# Interface edits in a nanobody against a HEPN domain-containing protein

Target, a HEPN domain-containing protein or one domain of it: MDNSLLDYCNEMASITSSYPDLQNRNIVGRAYYHAFHHAKFHLDSRLDWIQTTTKGGVHMQLYSKLKGYDKEVSSITKLNAEKLYSKLNALKKLRTRADYKLESVITKEIANFSIEESKRISELFIEI

Starting nanobody (VHH), the binder: EVQLVESGGGLVQAGGSLRLSCVASGIDIEDETLAWYRQPPGNERDWVATIQEFSPRYADSVKGRFTVSRDNAKNTLYLQMNSLEPEDTATYYCWDVSYDIWGQGTLVTVSS

Here is the predicted structure of the unmutated complex.
Amino acid sequence: MDNSLLDYCNEMASITSSYPDLQNRNIVGRAYYHAFHHAKFHLDSRLDWIQTTTKGGVHMQLYSKLKGYDKEVSSITKLNAEKLYSKLNALKKLRTRADYKLESVITKEIANFSIEESKRISELFIEI
Amino acid sequence: EVQLVESGGGLVQAGGSLRLSCVASGIDIEDETLAWYRQPPGNERDWVATIQEFSPRYADSVKGRFTVSRDNAKNTLYLQMNSLEPEDTATYYCWDVSYDIWGQGTLVTVSS
């Protein structure tokens, strides 16, 4: 998995923009997509996930597996699955706000949190 | 109304210790990502620590000296600060990431 999307987020975060709220919304969205697809790649290819019975799109299926609502289907520990779930869910909440809550302001602190959390998710797979 | 209220700041000698508290109301902190930031006089706000459930992270400048923790039954976030240095002088803020809610801050002054 390459980190080009996360590297791009870091570059955007260092640039002063005439549209800082929009820039921060874009960072939040890109950091989430990096984290989600990084997690899905490693869980699908390294950790031998099997098809869940949980209905819904790709995001809901991944979250259900991590939360253990369907079945334990992976060699990762329950503690590490819970850590991944908490990190991805925090990013997902922020992405939903950035995409759909246009009257709320997305601050630099939120964008920086999204970048760092996305980085930590990638690092967690090195340690599993 | 969601509100975060910090307390526990004050004047302390270098090498001393303080414990900050952040009491939340209007939300349940159990599933929240919470953080401590600090703003030194005349400077920008700096990240100190983040905690998700019971998994903390720390800025390099405070690792080994500060400990963040939570008590979900009391709806309270803590920052235990040990081996304080004059550089730790700042107003300390707690932050709920998802709600983007900040407390009012509590001043910590570390004297030489």

The site is mostly helical. The target's Ala90, Leu94, Ile110 and Phe113 offer nonpolar surface, alongside Ser86, the basic Lys87, Lys93, Arg97 and Arg120, and the acidic Glu109, Glu116 and Glu117. The binder meets it with all three CDR loops and part of its framework. Numbering is sequential along each chain and follows no antibody scheme.

All structures and changes in binding described here are computational predictions, not experimental observations. Each mutant is made from and compared with the reference, the best design up to that point.

## Arg57 to Asn and Asp100 to Gln

The binder's Arg57, in CDR2, forms a salt bridge with target Glu117 and lies against Arg120, close to the positive charges of that residue and Lys87. Its Asp100, in CDR3, pairs with target Arg97 and touches Ile110. With Asn and Gln in their places, predicted binding is much weaker. No reliable pose emerges, and the loss cannot be assigned to either edit.

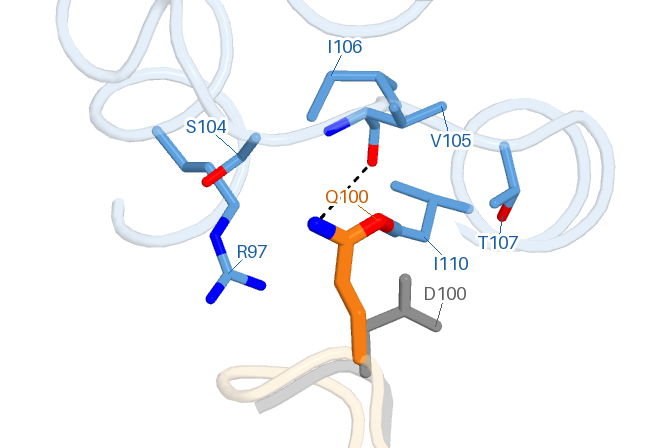
Asp100 to Gln near target Arg97 and Ile110, with the old side chain gray, the new one orange and target residues blue. The close-ups each come from a single predicted structure, whose polar contacts are dashed; the description keeps to bonds found in a majority of the models.

## Arg57 to Tyr

This edit changes only the binder's Arg57, which sits among target Lys87, Glu117 and Arg120. Predicted binding is stronger, and the mutant becomes the reference. Tyr57 hydrogen-bonds to Glu117 and rests against Arg120, which the binder's Trp47 now also touches. Tyrosine probably helps by keeping a polar contact without bringing a positive charge near the basic residues.

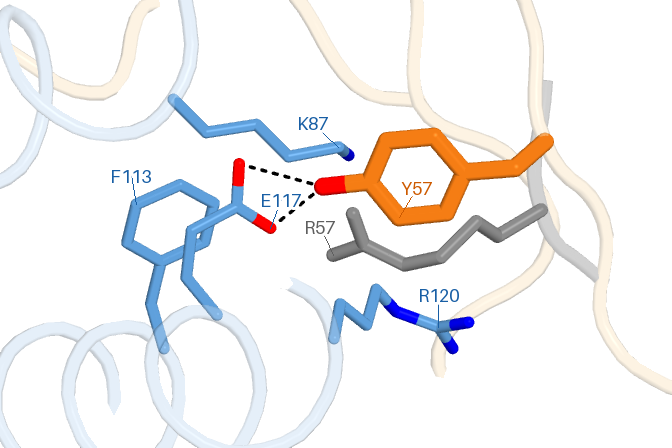
Arg57 to Tyr, with target Lys87, Glu117 and Arg120.

## Val97 to Arg

In CDR3, the binder's Val97 nestles against target Leu94 and Phe113. Arginine here gives much weaker predicted binding and no trustworthy pose. A long, charged side chain is likely a poor match for this nonpolar patch.

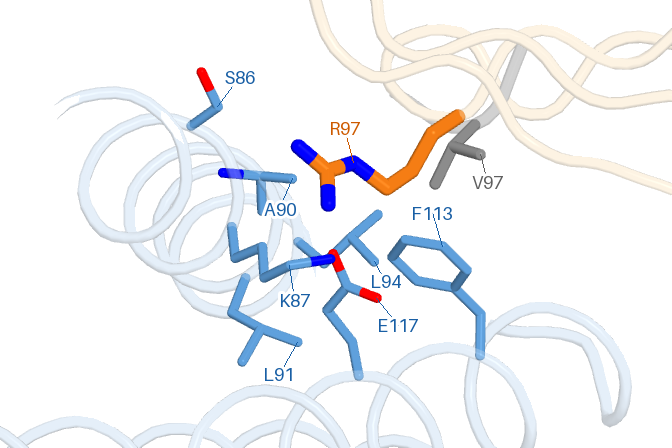
Val97 to Arg laid onto the reference pose, with target Ala90, Leu94 and Phe113.

## Gln52 to Phe

The binder's Gln52, in CDR2, touches target Ser86 and Lys87 and hydrogen-bonds to Lys87 and Glu117. When it becomes Phe, predicted binding is far weaker. The complex cannot be modelled with confidence, plausibly because the ring adds bulk and cannot replace the amide's hydrogen bonds.

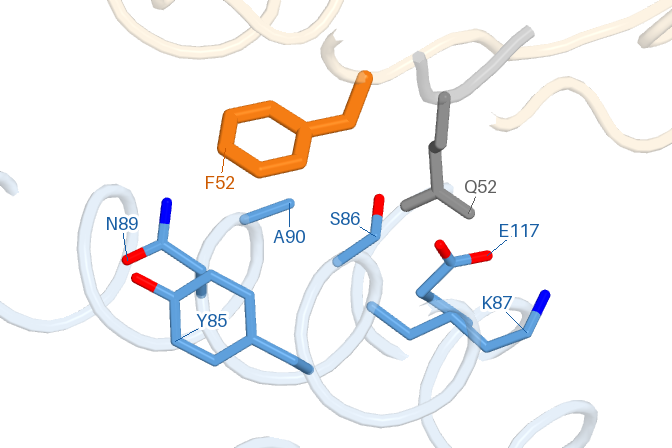
Gln52 to Phe, with target Ser86, Lys87 and Glu117.

## Tyr57 to Leu

Leucine replaces the binder's Tyr57, which hydrogen-bonds to target Glu117 and leans on Arg120. The mutant is predicted to bind more weakly. Leu57 still touches Arg120, but the hydrogen bond is gone, as is the contact between binder Trp47 and Arg120. Binder Phe54 newly meets target Glu82. Nonpolar contact alone appears to be less useful at position 57 than contact combined with a polar bond.

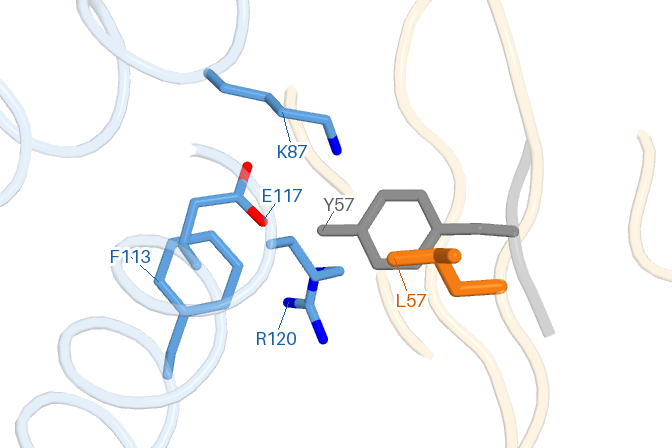
Tyr57 to Leu, with target Glu117 and Arg120.

## Asp100 to Gly

This edit strips the side chain from the binder's Asp100, the partner of target Arg97 and Ile110. Predicted binding is about the same, and the reference stays. Gly100 only grazes those residues. The binder's Ser98 gains a backbone hydrogen bond to Arg97, while its Trp95 loses contact with target Glu109. The salt bridge seems dispensable, perhaps because the backbone bond compensates.

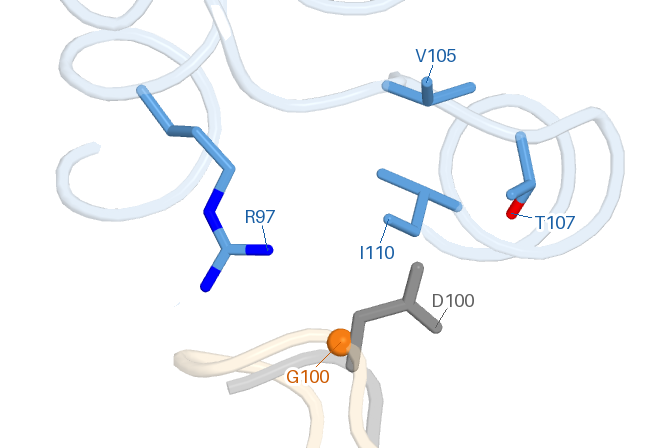
Asp100 to Gly, with target Arg97 and Ile110.

## Ser98 to Thr and Asp100 to Val

The binder's Ser98, in CDR3, makes only faint contact with target Lys93 and Arg97, while its Asp100 meets Arg97 and Ile110. Changing them to Thr and Val leaves predicted binding much weaker, with no dependable pose. Two β-branched residues so close together may constrain the loop, but their effects are not separated.

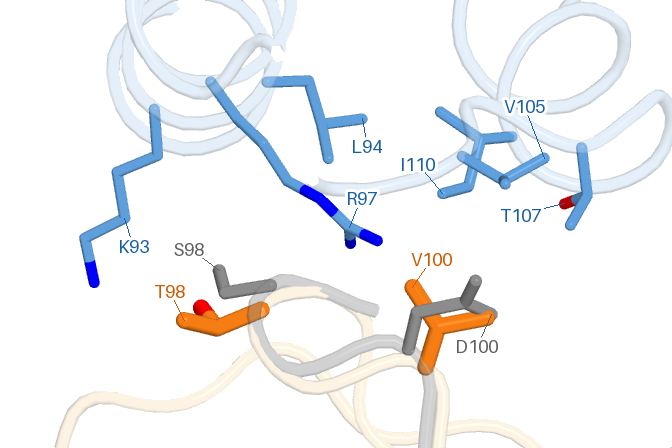
Ser98 to Thr and Asp100 to Val laid onto the reference pose, with target Lys93, Arg97 and Ile110.

## Val97 to Gly

Glycine removes the side chain with which the binder's Val97 touches target Leu94 and Phe113. Predicted binding is far weaker, and the binder's placement becomes uncertain. Together with the arginine mutant, this suggests that the position needs a compact nonpolar group. Glycine may also loosen the loop.

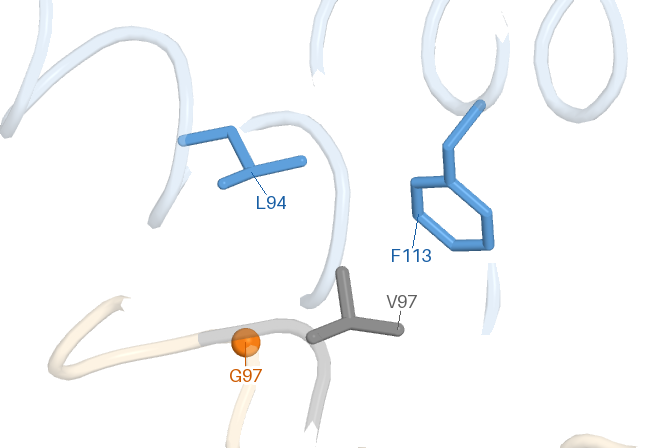
Val97 to Gly, with target Leu94 and Phe113.

## Tyr57 to Arg and Asp100 to Asn

The binder's Tyr57, beside target Glu117 and Arg120, returns to Arg, and its Asp100, beside Arg97 and Ile110, becomes Asn. The result is weaker predicted binding.

Arg57 regains the Glu117 salt bridge but again sits near Lys87 and Arg120, and binder Trp47 loses its contact with Arg120. Asn100 keeps only the Ile110 contact, while binder Ser98 gains a backbone hydrogen bond to Arg97. Undoing the earlier tyrosine edit could explain the decline, so the effect of Asn100 is unclear.

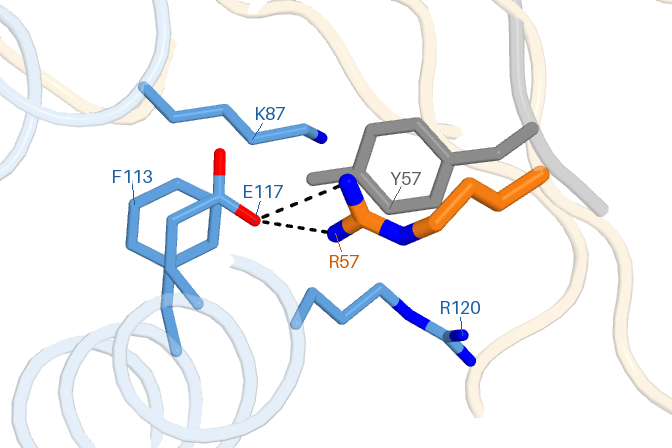
Tyr57 to Arg, with target Lys87, Glu117 and Arg120.

## Gln52 to Asp and Trp95 to Lys

The binder's Gln52 hydrogen-bonds to target Lys87 and Glu117, and its Trp95, in CDR3, covers Glu109, Ile110 and Phe113. With Asp and Lys substituted, predicted binding is much weaker and no credible pose is found. Aspartate may be repelled by Glu117, and lysine lacks the broad face of tryptophan. Either edit or both could be responsible.

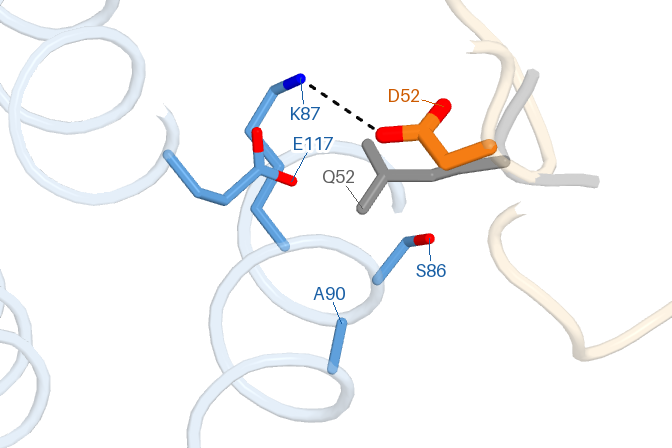
Gln52 to Asp, with target Ser86, Lys87 and Glu117.

## Tyr57 to Glu

An acid takes the place of the binder's Tyr57, next to target Glu117 and Arg120. Predicted binding is essentially unchanged, so tyrosine is kept. Glu57 stays against Arg120 and trades the Glu117 hydrogen bond for a salt bridge with target Lys87. This mixed-charge patch appears to accept different polar partners.

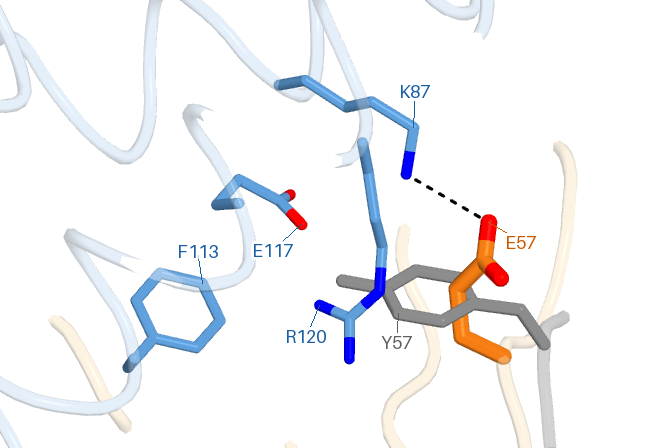
Tyr57 to Glu, with target Lys87, Glu117 and Arg120.

## Glu32 to Ser and Ser98 to Tyr

The binder's Glu32, in CDR1, has no lasting contact with the target, and its Ser98 just brushes Lys93 and Arg97. With Ser and Tyr at these positions, predicted binding stays about level, and neither edit is kept. Ser32 also makes no stable contact. Tyr98 lies against Lys93 and hydrogen-bonds to Arg97 through its backbone. These contacts do not explain the lack of a net gain.

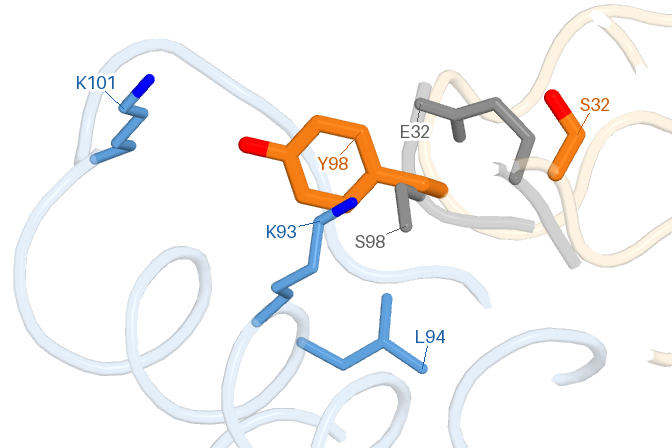
Ser98 to Tyr and Glu32 to Ser, with target Lys93, Leu94 and Lys101.

## Asp31 to Asn

The binder's Asp31, also in CDR1, makes no consistent contact with the target. Converting it to Asn leaves predicted binding much as it was, and the reference stands. Asn31 finds no partner either, so this charge probably matters little to the interface.

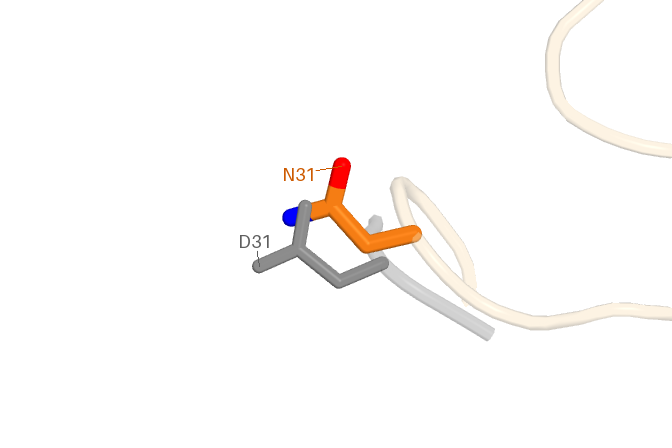
Asp31 to Asn, with no target residue close enough to be drawn.

## Asp100 to Tyr

A large aromatic residue replaces the binder's Asp100 at target Arg97 and Ile110. The predicted binding is far weaker, and the pose is unreliable. Because glycine is tolerated here, the added bulk is a likelier cause than the lost salt bridge.

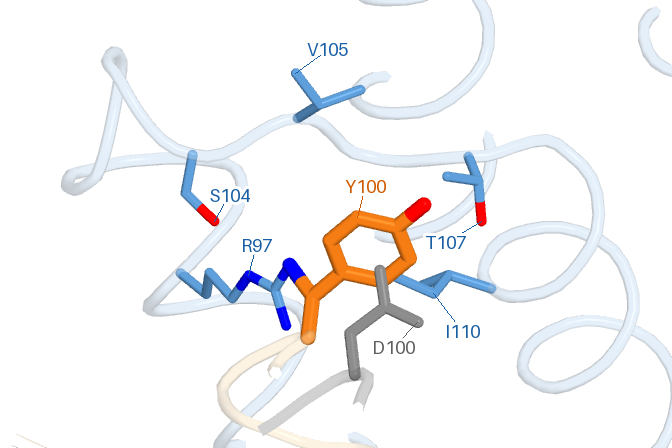
Asp100 to Tyr, with target Arg97, Val105, Thr107 and Ile110.

## Ser98 to Val

The binder's Ser98, in marginal contact with target Lys93 and Arg97, becomes Val. Predicted binding is stronger, making this mutant the new reference. Val98 fits against target Ala90 and Lys93 and forms a backbone hydrogen bond to Arg97, although binder Val97 loses contact with target Leu94.

The Tyr98 mutant has the same backbone bond and a Lys93 contact without a gain, so the compact fit against Ala90 may be what matters. The similarly shaped threonine appears only alongside Val100 and offers no clean comparison.

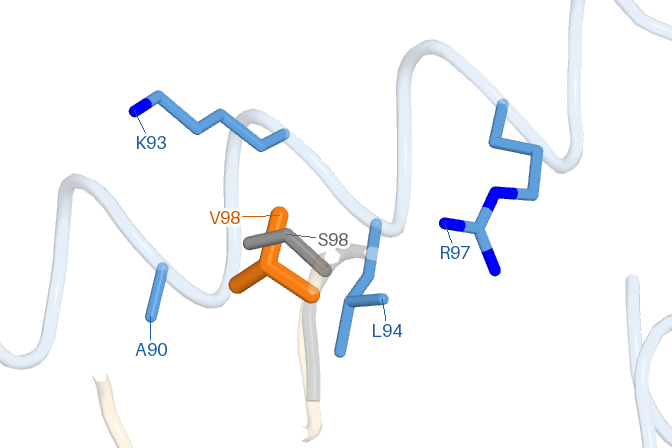
Ser98 to Val, with target Ala90, Lys93 and Arg97.

## Gln52 to Phe in the Val98 reference

In this reference, the binder's Gln52 still touches target Lys87 and hydrogen-bonds to it and Glu117. Phenylalanine again makes predicted binding much weaker, with no well-defined pose. The CDR3 edit evidently does not offset what is probably a poor fit between a nonpolar ring and polar neighbours.

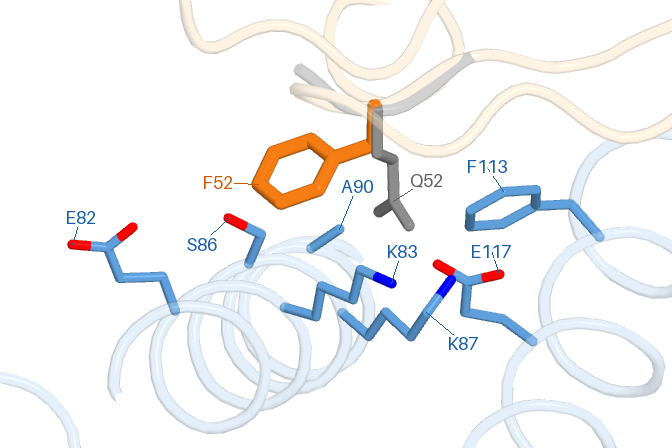
Gln52 to Phe laid onto the reference pose, with target Ser86, Lys87 and Glu117.

## Asp100 to Tyr in the Val98 reference

The binder's Asp100 now touches only target Ile110, without the Arg97 salt bridge. Changing it to Tyr gives far weaker predicted binding and no convincing pose. With no salt bridge to lose, this supports the inference that the ring is hard to accommodate.

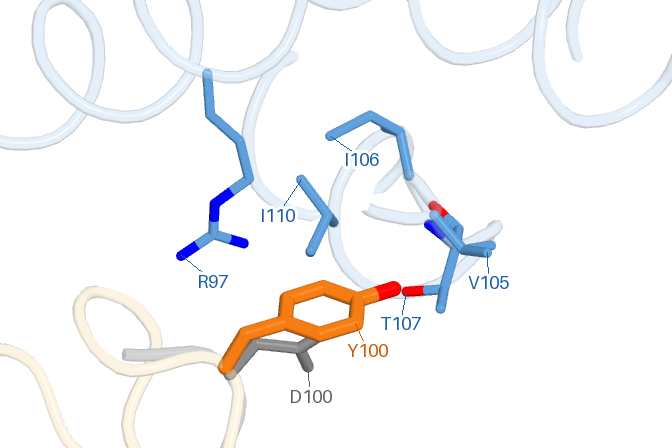
Asp100 to Tyr laid onto the reference pose, with target Arg97, Thr107 and Ile110.

## Thr33 to Trp and Tyr57 to Arg

The binder's Thr33, in CDR1, touches only target Phe113. Its Tyr57 here hydrogen-bonds to Lys87 and lies against Lys87 and Arg120. With Trp and Arg in these positions, predicted binding is stronger, and both edits are kept.

Trp33 spreads across target Ser86, Lys87, Ala90, Phe113 and Glu117, hydrogen-bonding to the side chain and backbone of Ser86. Arg57 forms salt bridges with Glu116 and Glu117, though it still touches the like-charged Arg120. Binder Gln52 gives up Lys87 and Glu117 and hydrogen-bonds to Ser86 instead.

The broad coverage by tryptophan is a plausible source of the gain, and arginine may be better placed now that it reaches Glu116 and avoids Lys87. Neither edit is tested alone in this reference, so the credit belongs to the pair.

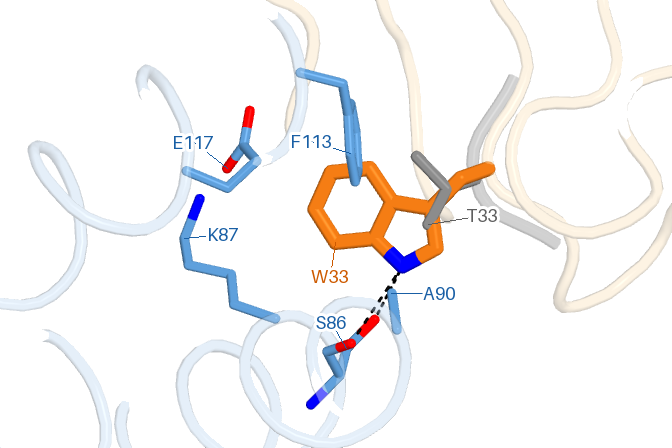
Thr33 to Trp, with target Ser86, Lys87, Ala90, Phe113 and Glu117.

## The resulting design

The best design overall is the Trp33 and Arg57 mutant: EVQLVESGGGLVQAGGSLRLSCVASGIDIEDEWLAWYRQPPGNERDWVATIQEFSPRYADSVKGRFTVSRDNAKNTLYLQMNSLEPEDTATYYCWDVVYDIWGQGTLVTVSS

It differs from the start only by Thr33 to Trp and Ser98 to Val, since position 57 has returned to Arg. Its predicted binding is much stronger than that of the starting nanobody, and the modelled interface carries moderate confidence.

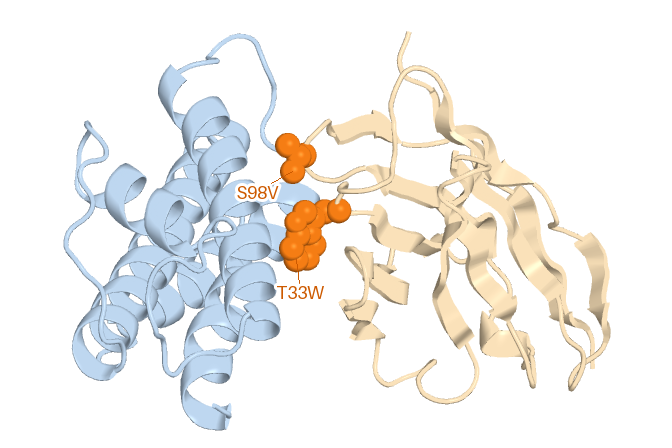
The whole final complex, with the target pale blue, the binder pale orange and side chains that differ from the start as orange spheres.

## What the target wants from a binder

The predictions favor nonpolar coverage of the target's Ala90, Ile110 and Phe113, with polar bonds nearby. On the binder, this means compact hydrophobic residues at 97 and 98 and, in combination with Arg57, a broad, hydrogen-bonding tryptophan at 33. Binder Trp95 covers target Glu109 and Ile110, while framework Tyr37 and Trp102 also meet Glu109, and framework Glu44 pairs with target Lys108. The individual contributions of these supporting residues are untested.

In CDR2, the predictions favor keeping glutamine at 52 and a side chain at 57 that is long enough to make a polar bond. With Thr33, tyrosine at 57 is preferred to arginine and leucine, and glutamate does about as well as tyrosine. With Trp33, arginine reaches target Glu116 and Glu117. Binder position 100 accepts aspartate or glycine and does not appear to need a salt bridge, while the edits tried at 31 and 32 show no benefit.

The edits to avoid, by these predictions, are phenylalanine at 52, tyrosine at 100, and either arginine or glycine at 97.